Biochemist: The starting design is a 69-residue minibinder against the ferredoxin component of the naphthalene 1,2-dioxygenase/salicylate 5-hydroxylase systems of Alphaproteobacteria.

Target: MLPGGNKDFQDACSTMQVPKTGVFFTTVGSQEVMLSRDRQGEIVAFSGFCTHSFGRLEGGEIEEGEITCPHHGARFDTRTGRSKSACPNLPKFDVRIEGRRVLVRPDR

Starting binder: SSSEEFEERKALIYQKKRAMEFVRELKKKNPNISEKDVKEAERKVENAKDLFELNEIMFEFRRKVKRKQ

Predicted structure:
């Protein structure tokens, strides 16, 4: 059993799956997770649920560090999760790198 | 930081209001959704402690609606 029970870090993907430009979507627990890299190249993780439509961001258009939600067109910065539309920022998950694995804490 | 906690709380309050509206809109467009399921979703939304829990509630509600249709 991991320390802290089921809220601890869980395996999300390989570091190789997170592109330099763009995003990688995966599921961790019951959370949709959008993984990307910040300007320093460090892996960051945000909610993959649009704060405007409550739908999945997966399938949205990605252009120069911005994802456009496929449902109503809300736009988010993929490096920071910052909303560029009239809706809240994407919640950010804690990330830990262990070897070549990306670990995410799904309810933080 | 306490500033980030304050902003997260504001976002949660805002999103709960929007989520309540969204649940009722889905019921309106999908009459097959039972009033019991709607009220359960509304209670869960009201009690959500953060945006991650709210997202889970909304995702599961949407999935339940689609699974039944």
């Amino acid at each position: 059993m991991l320390p802290g029970g089921n809220k601890d870090f869980q395996d999300a993907c390989s570091t190789m799956q997170v592109p330099k430009t763009g995003v990688f979507f995966t599921t961790v627990g019951s959370q949709e997770v959008m993984l990307s890299r910040d300007r320093q190249g460090e892996i960051v993780a945000f909610s993959g649920f649009c704060t405007h439509s409550f739908g999945r961001l997966e399938g949205g258009e990605i252009e120069e560090g911005e994802i456009t939600c496929p449902h109503h067109g809300a736009r988010f910065d993929t490096r920071t999760g910052r909303s560029k539309s009239a809706c809240p920022n994407l919640p950010k998950f804690d990330v830990r790198i262990e070897g070549r694995r990306v670990l995410v804490r799904p309810d933080r | 930081s306490s500033s980030e906690e304050f902003e997260e709380r504001k976002a949660l309050i805002y999103q709960k209001k929007r989520a309540m509206e969204f649940v009722r809109e889905l019921k309106k467009k999908n009459p097959n959704i039972s009033e019991k399921d709607v009220k359960e979703a509304e209670r869960k939304v009201e009690n959500a402690k953060d945006l991650f829990e709210l997202n889970e509630i909304m995702f599961e509600f949407r999935r339940k609606v689609k699974r039944k249709q």

How does it sit?

Structural biologist: All structures and outcomes here are computed, and none has been measured. The binder's first helix lies along the target's loops, with Tyr14 and Gln15 on target Pro88 and Arg18 against target His52 and Phe54. From the third helix, Phe52 rests among target Gln31, Pro91, Lys92, Phe93 and Arg108, while Asn55 and Phe59 meet target Phe49.

Biochemist: What does Asn55Val + Met58Trp do in the binder's third helix?

Structural biologist: It makes a poorer predicted binder. In the starting design, Asn55 hydrogen-bonds to target Ser47 and Met58 touches target Phe54. Valine cannot make that bond and tryptophan needs more room, but the variant has no reliable placement to show which matters.

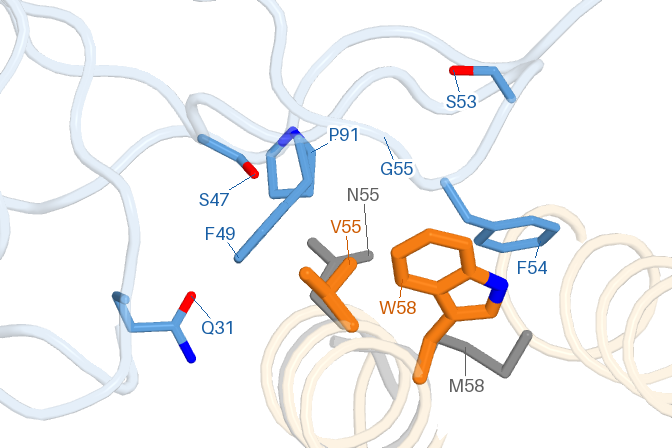
Asn55Val + Met58Trp laid onto the starting pose near target Ser47, Phe49 and Phe54, with old side chains gray, new ones orange and target residues blue. Each close-up shows one of several predicted models, with close polar atoms joined by dashes; some don't hold up in repeat predictions, and the text doesn't count them.

Biochemist: And Glu56Ile, in the same helix?

Structural biologist: The modelled interaction gets stronger, making this the current lead. Glutamate hydrogen-bonds to target Ser30 and Gln31, whereas isoleucine simply packs against both. Perhaps those bonds do not repay the cost of holding a negative charge there.

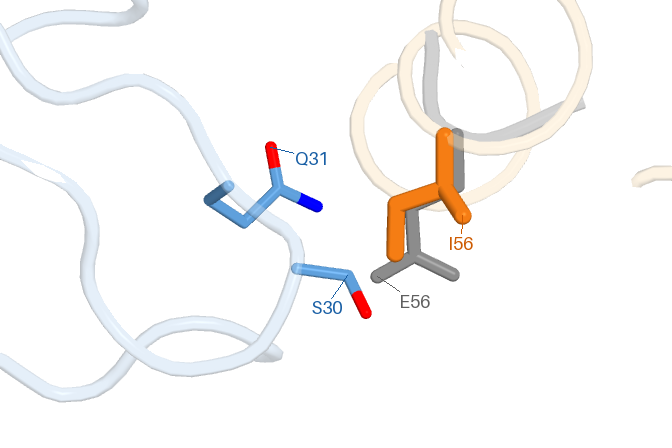
Glu56Ile beside target Ser30 and Gln31.

Biochemist: What about Ala19Val in the first helix?

Structural biologist: It comes out behind in the prediction. Both side chains touch target Phe54, but with valine, binder Arg18 leaves that ring and binder Phe52 loses its backbone hydrogen bond to target Gln31. The extra bulk may nudge the binder out of position.

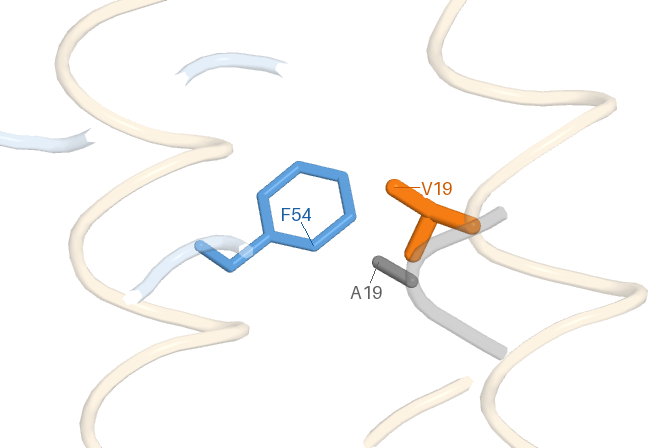
Ala19Val against target Phe54.

Biochemist: How does Arg18Leu + Arg62Leu fare?

Structural biologist: It is far less likely to bind, by the model, and finds no dependable pose. In the current lead, Arg18 hydrogen-bonds to the backbone of target Thr51 and His52, and Arg62 lies on target Phe54 and Gly55. Leucine offers neither arginine's reach nor its hydrogen bonds.

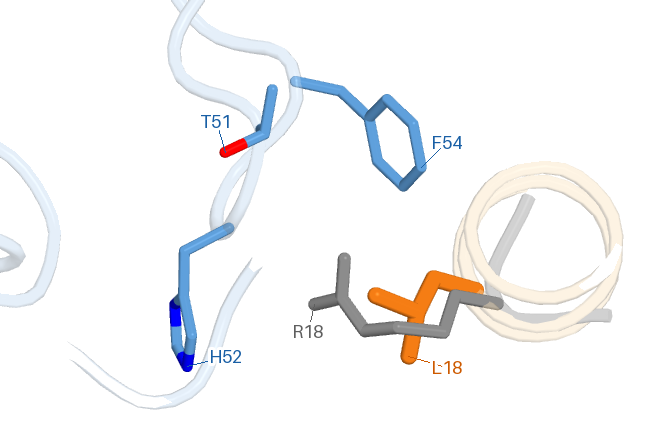
Arg18Leu laid onto the earlier pose, with target Thr51, His52 and Phe54.

Biochemist: And Arg18Leu alone?

Structural biologist: That is a much poorer predicted binder too. Leucine still touches target Phe54, but gives up both backbone bonds and the packing on target His52. A shorter, branched side chain seems unable to span this loop.

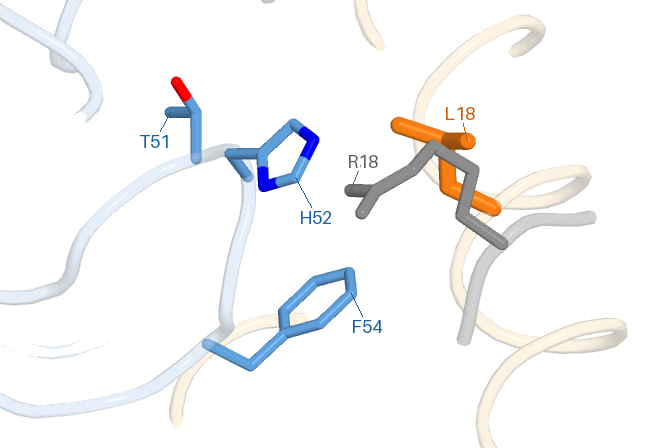
Arg18Leu near target Thr51, His52 and Phe54.

Biochemist: What happens with Glu8Ile + Gln15His + Phe59Ala?

Structural biologist: The modelled interaction gets much weaker, and the binder's position becomes uncertain. In the current lead, Glu8 has no lasting contact, Gln15 bonds to the backbone of target Thr51, and Phe59 packs on target Phe49. Alanine removes an aromatic contact and histidine changes the bonding geometry, so either could contribute.

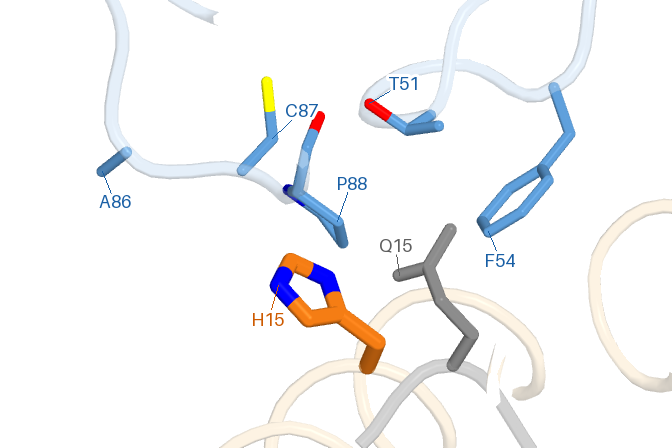
Gln15His among target Thr51, Phe54 and Pro88.

Biochemist: What about Arg62Pro in the third helix?

Structural biologist: It falls far behind in the prediction, with no convincing pose. Proline lacks the backbone amide hydrogen a helix needs, so it probably distorts the helix as well as removing arginine's contact with target Phe54 and Gly55.

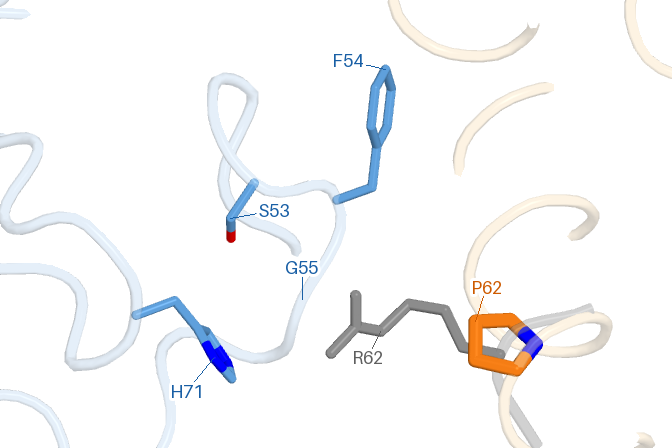
Arg62Pro laid onto the earlier pose, near target Phe54 and Gly55.

Biochemist: And Asn55Arg + Phe59Tyr?

Structural biologist: By the model, binding is much less likely. Both original residues pack on target Phe49, and the replacements bring a charge and a hydroxyl toward that ring. Burying them could be costly, though the variant cannot be placed well enough to tell.

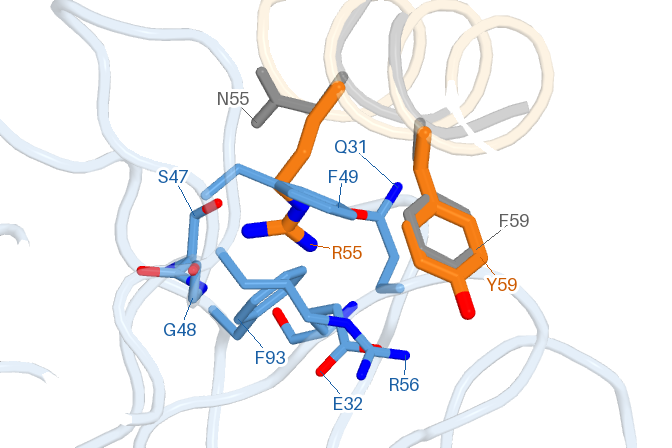
Asn55Arg + Phe59Tyr laid onto the earlier pose, with target Glu32, Ser47 and Phe49.

Biochemist: What does Asn55Lys do by itself?

Structural biologist: It gives a far poorer predicted binder, again without a settled pose. Neutral asparagine bonds to target Ser47 beside target Phe49. I infer that a positive charge suits this partly aromatic spot badly, which would also fit arginine.

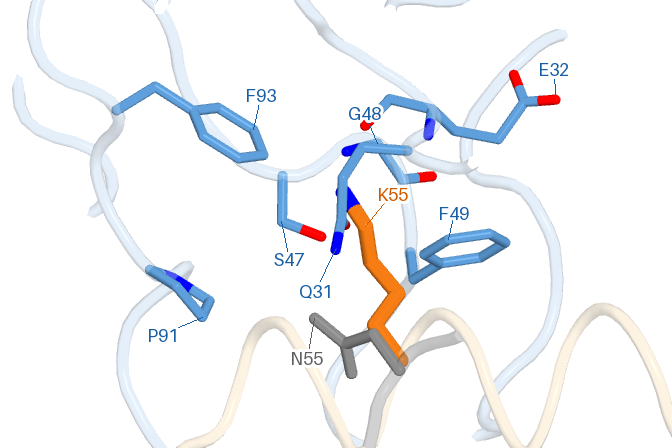
Asn55Lys laid onto the earlier pose, near target Ser47, Phe49 and Phe93.

Biochemist: How about Arg18Met + Asn55Gln?

Structural biologist: It comes out about level in the prediction, so the current lead stays. Glutamine keeps the bond to target Ser47 and packs on target Pro91 in place of Phe49. Methionine loses arginine's backbone bonds but, unlike leucine, still touches both target His52 and Phe54. Reach may therefore matter more than charge at binder position 18, although glutamine could be masking a cost.

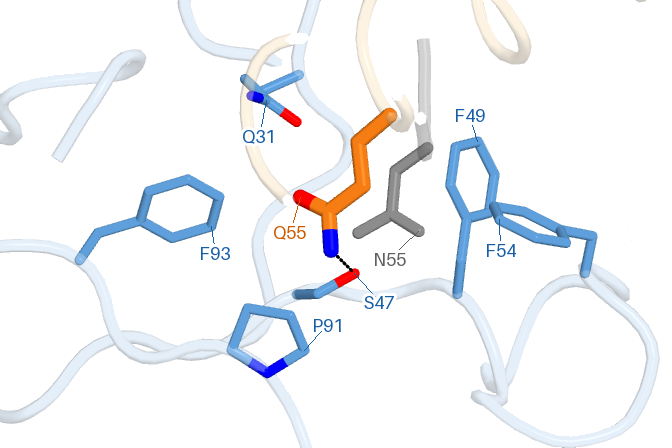
Asn55Gln with target Ser47, Phe49 and Pro91.

Biochemist: What comes of Phe52Asn in the third helix?

Structural biologist: The modelled interaction weakens. Phenylalanine packs against target Pro91, Lys92, Phe93 and Arg108, and asparagine retains only Phe93. The backbone bond to target Gln31 goes too, as does binder Asn55's bond to target Ser47. The large ring apparently helps seat this helix.

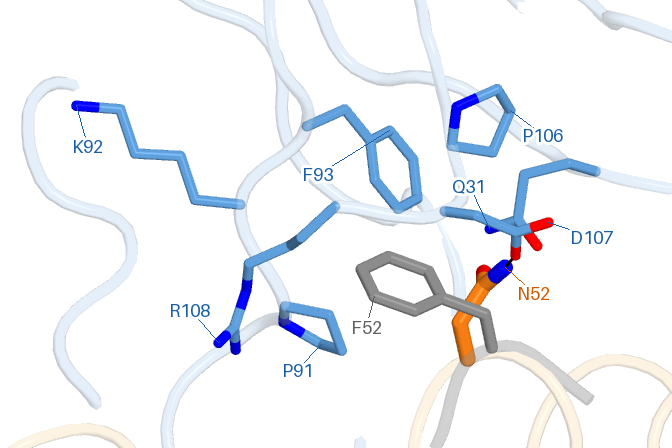
Phe52Asn among target Pro91, Lys92, Phe93 and Arg108.

Biochemist: And Ile56Arg?

Structural biologist: This is a better predicted binder and becomes the current lead. Arginine keeps the packing on target Ser30, drops that on Gln31 and forms a salt bridge with target Asp107. That acid could explain the whole order here: negative glutamate, then neutral isoleucine, then positive arginine. The gain comes despite binder Gln15 and Arg18 losing their bonds to target Thr51.

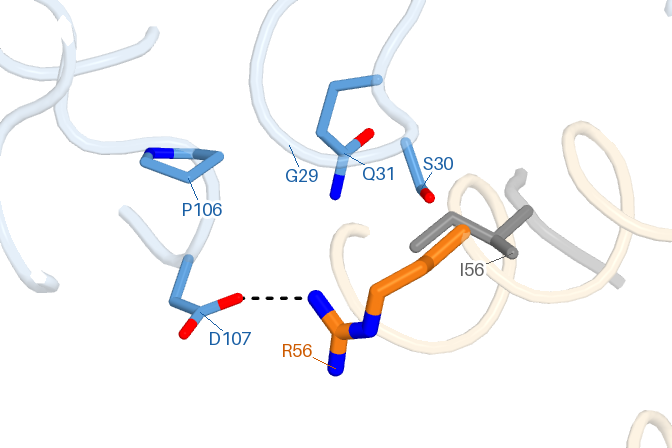
Ile56Arg near target Ser30, Gln31 and Asp107.

Biochemist: What about Phe22Val + Lys44Leu, in the first and second helices?

Structural biologist: The pair comes out ahead in the prediction, and both are carried forward. Phe22 lies on target Phe54, while valine only grazes target Ser53 and Phe54. Binder position 44 has no consistent target contact either way. Binder Phe59 newly touches target Glu32, but the contacts do not really explain the gain.

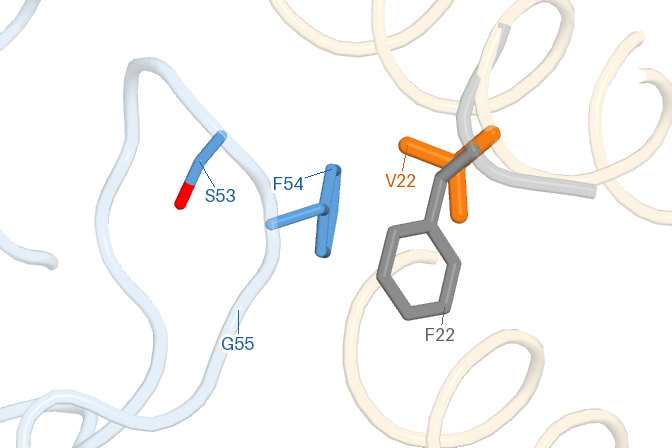
Phe22Val beside target Ser53 and Phe54.

Biochemist: How does Phe52Met + Asn55Met do?

Structural biologist: It is much less likely to bind, by the model, and has no trustworthy pose. It removes both the ring lying on target Pro91 and Phe93 and the amide bonded to target Ser47, so this step cannot separate their effects.

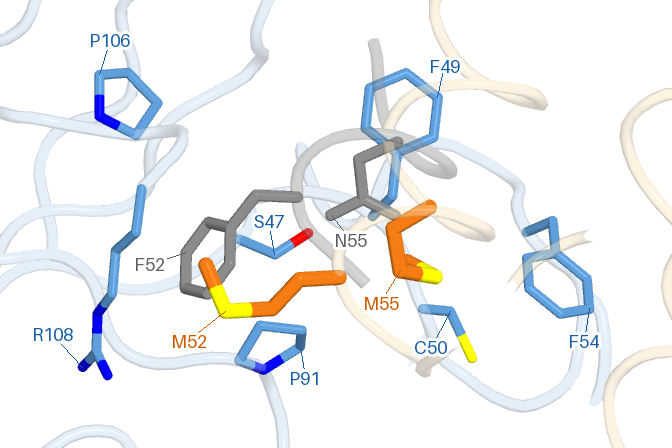
Phe52Met + Asn55Met with target Ser47, Phe49, Pro91 and Arg108.

Biochemist: And Ala19Leu + Phe52Met + Asn55Met?

Structural biologist: That also lands far behind the current lead in the prediction. Leu19 touches target Phe54 as alanine does, and Met55 trades the bond to target Ser47 for packing on target Phe49, Thr51 and Phe54. Met52 misses target Pro91 and Lys92, and binder Ala11 and Tyr14 leave target Pro88. A flexible chain may be a poor substitute for the flat ring.

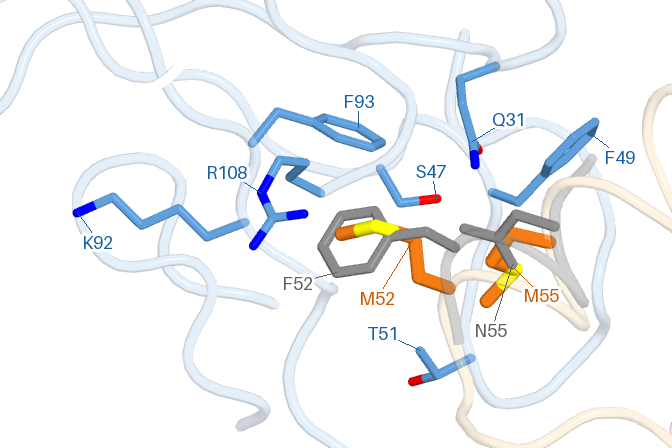
Phe52Met + Asn55Met among target Phe49, Thr51, Phe93 and Arg108.

Biochemist: What does Gln15Met + Asn55Met + Arg62Tyr give?

Structural biologist: A stronger modelled interaction, and all three enter the current lead. Met15 keeps glutamine's contact with target Thr51 and adds Phe54. Met55 gives up target Ser47 but packs on target Phe49, Pro91 and Phe93, a good setting for a nonpolar chain. Tyr62, like arginine in the preceding lead, touches target Phe49 and bonds to the backbone of Phe54. Binder Arg18 shifts its backbone bond from target His52 to Ser53. No replacement can take sole credit, but Met55 is evidently tolerated here, which casts suspicion on Met52 in the previous two steps.

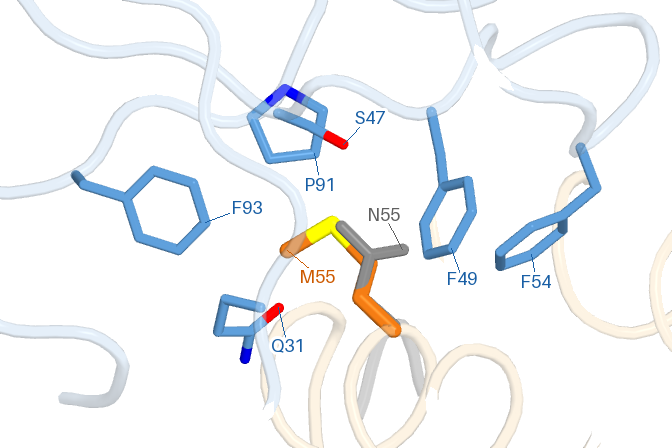
Asn55Met among target Phe49, Pro91 and Phe93.

Biochemist: And Leu54Phe + Met55Ile in the third helix?

Structural biologist: The result is a much poorer predicted binder. Binder position 54 touches target Phe54 with either side chain, but Ile55 keeps only target Pro91, losing Phe49 and Phe93. Isoleucine branches close to the backbone and may lack the reach, though the bulkier phenylalanine could also interfere.

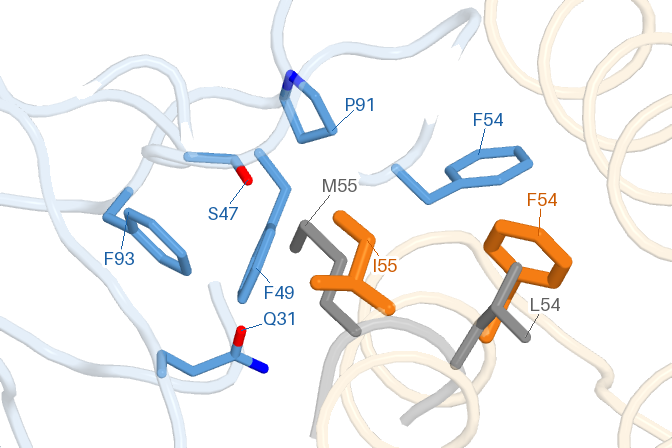
Leu54Phe + Met55Ile near target Phe49, Phe54, Pro91 and Phe93.

Biochemist: What about Asp50Glu + Phe59Met?

Structural biologist: The modelled interaction becomes far weaker. Binder Asp50, in a loop, sits near the like-charged target Asp107, while glutamate has no regular contact. Met59 keeps phenylalanine's contacts with target Ser30, Gln31, Glu32 and Phe49 but loses Thr27. Binder Tyr14 and Arg18 also swap their hydrogen bonds over to target His52. Losing the ring may unsettle the fit, but the contacts only partly explain so large a drop.

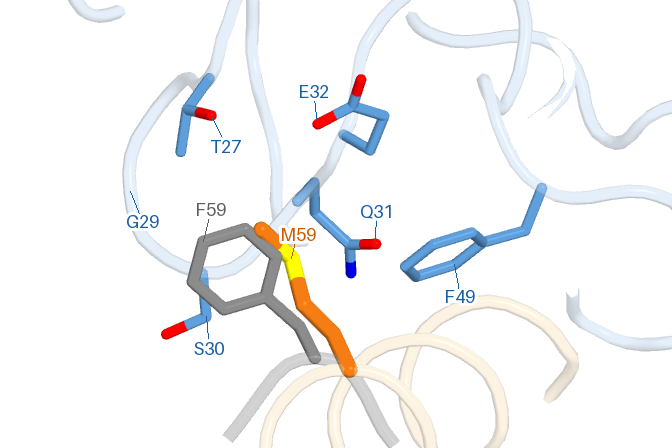
Phe59Met with target Thr27, Ser30, Gln31, Glu32 and Phe49.

Biochemist: Which design is best overall?

Structural biologist: The one carrying Gln15Met + Phe22Val + Lys44Leu + Asn55Met + Glu56Arg + Arg62Tyr. It is a far better predicted binder than the start, with a confidently modelled interface.

Its sequence is: SSSEEFEERKALIYMKKRAMEVVRELKKKNPNISEKDVKEAERLVENAKDLFELMRIMFEFYRKVKRKQ

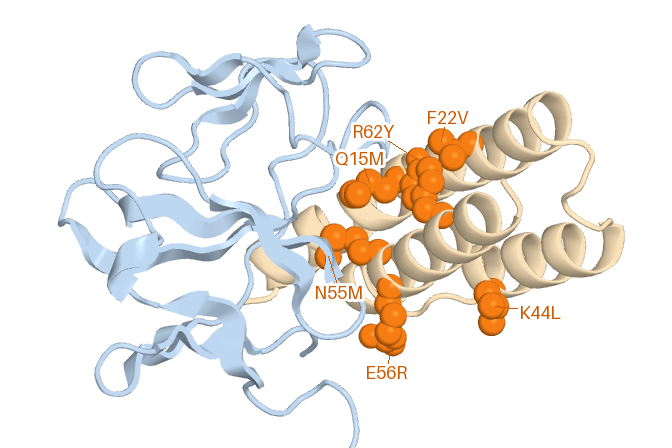
The whole final complex, with the target pale blue, the binder pale orange and side chains that differ from the start as orange spheres.

Biochemist: So what does this target want from a binder?

Structural biologist: The predictions favor nonpolar packing over target Phe49, Phe54, Pro91 and Phe93, with polar contacts around it. On the binder, replacements made alone support an aromatic ring at 52, a positive side chain at 56 facing target Asp107, a small residue at 19 and a long one at 18, where arginine reaches the target's backbone.

Combined replacements suggest, less firmly, phenylalanine at binder position 59 and an uncharged, flexible side chain such as methionine at 55. Met15 and Tyr62 fit the best design, but their separate contributions are unknown, as are those of Val22 and Leu44.

The predictions disfavor a positive charge at binder position 55, an acid at 56, leucine at 18, extra bulk at 19, proline at 62 and giving up the ring at 52.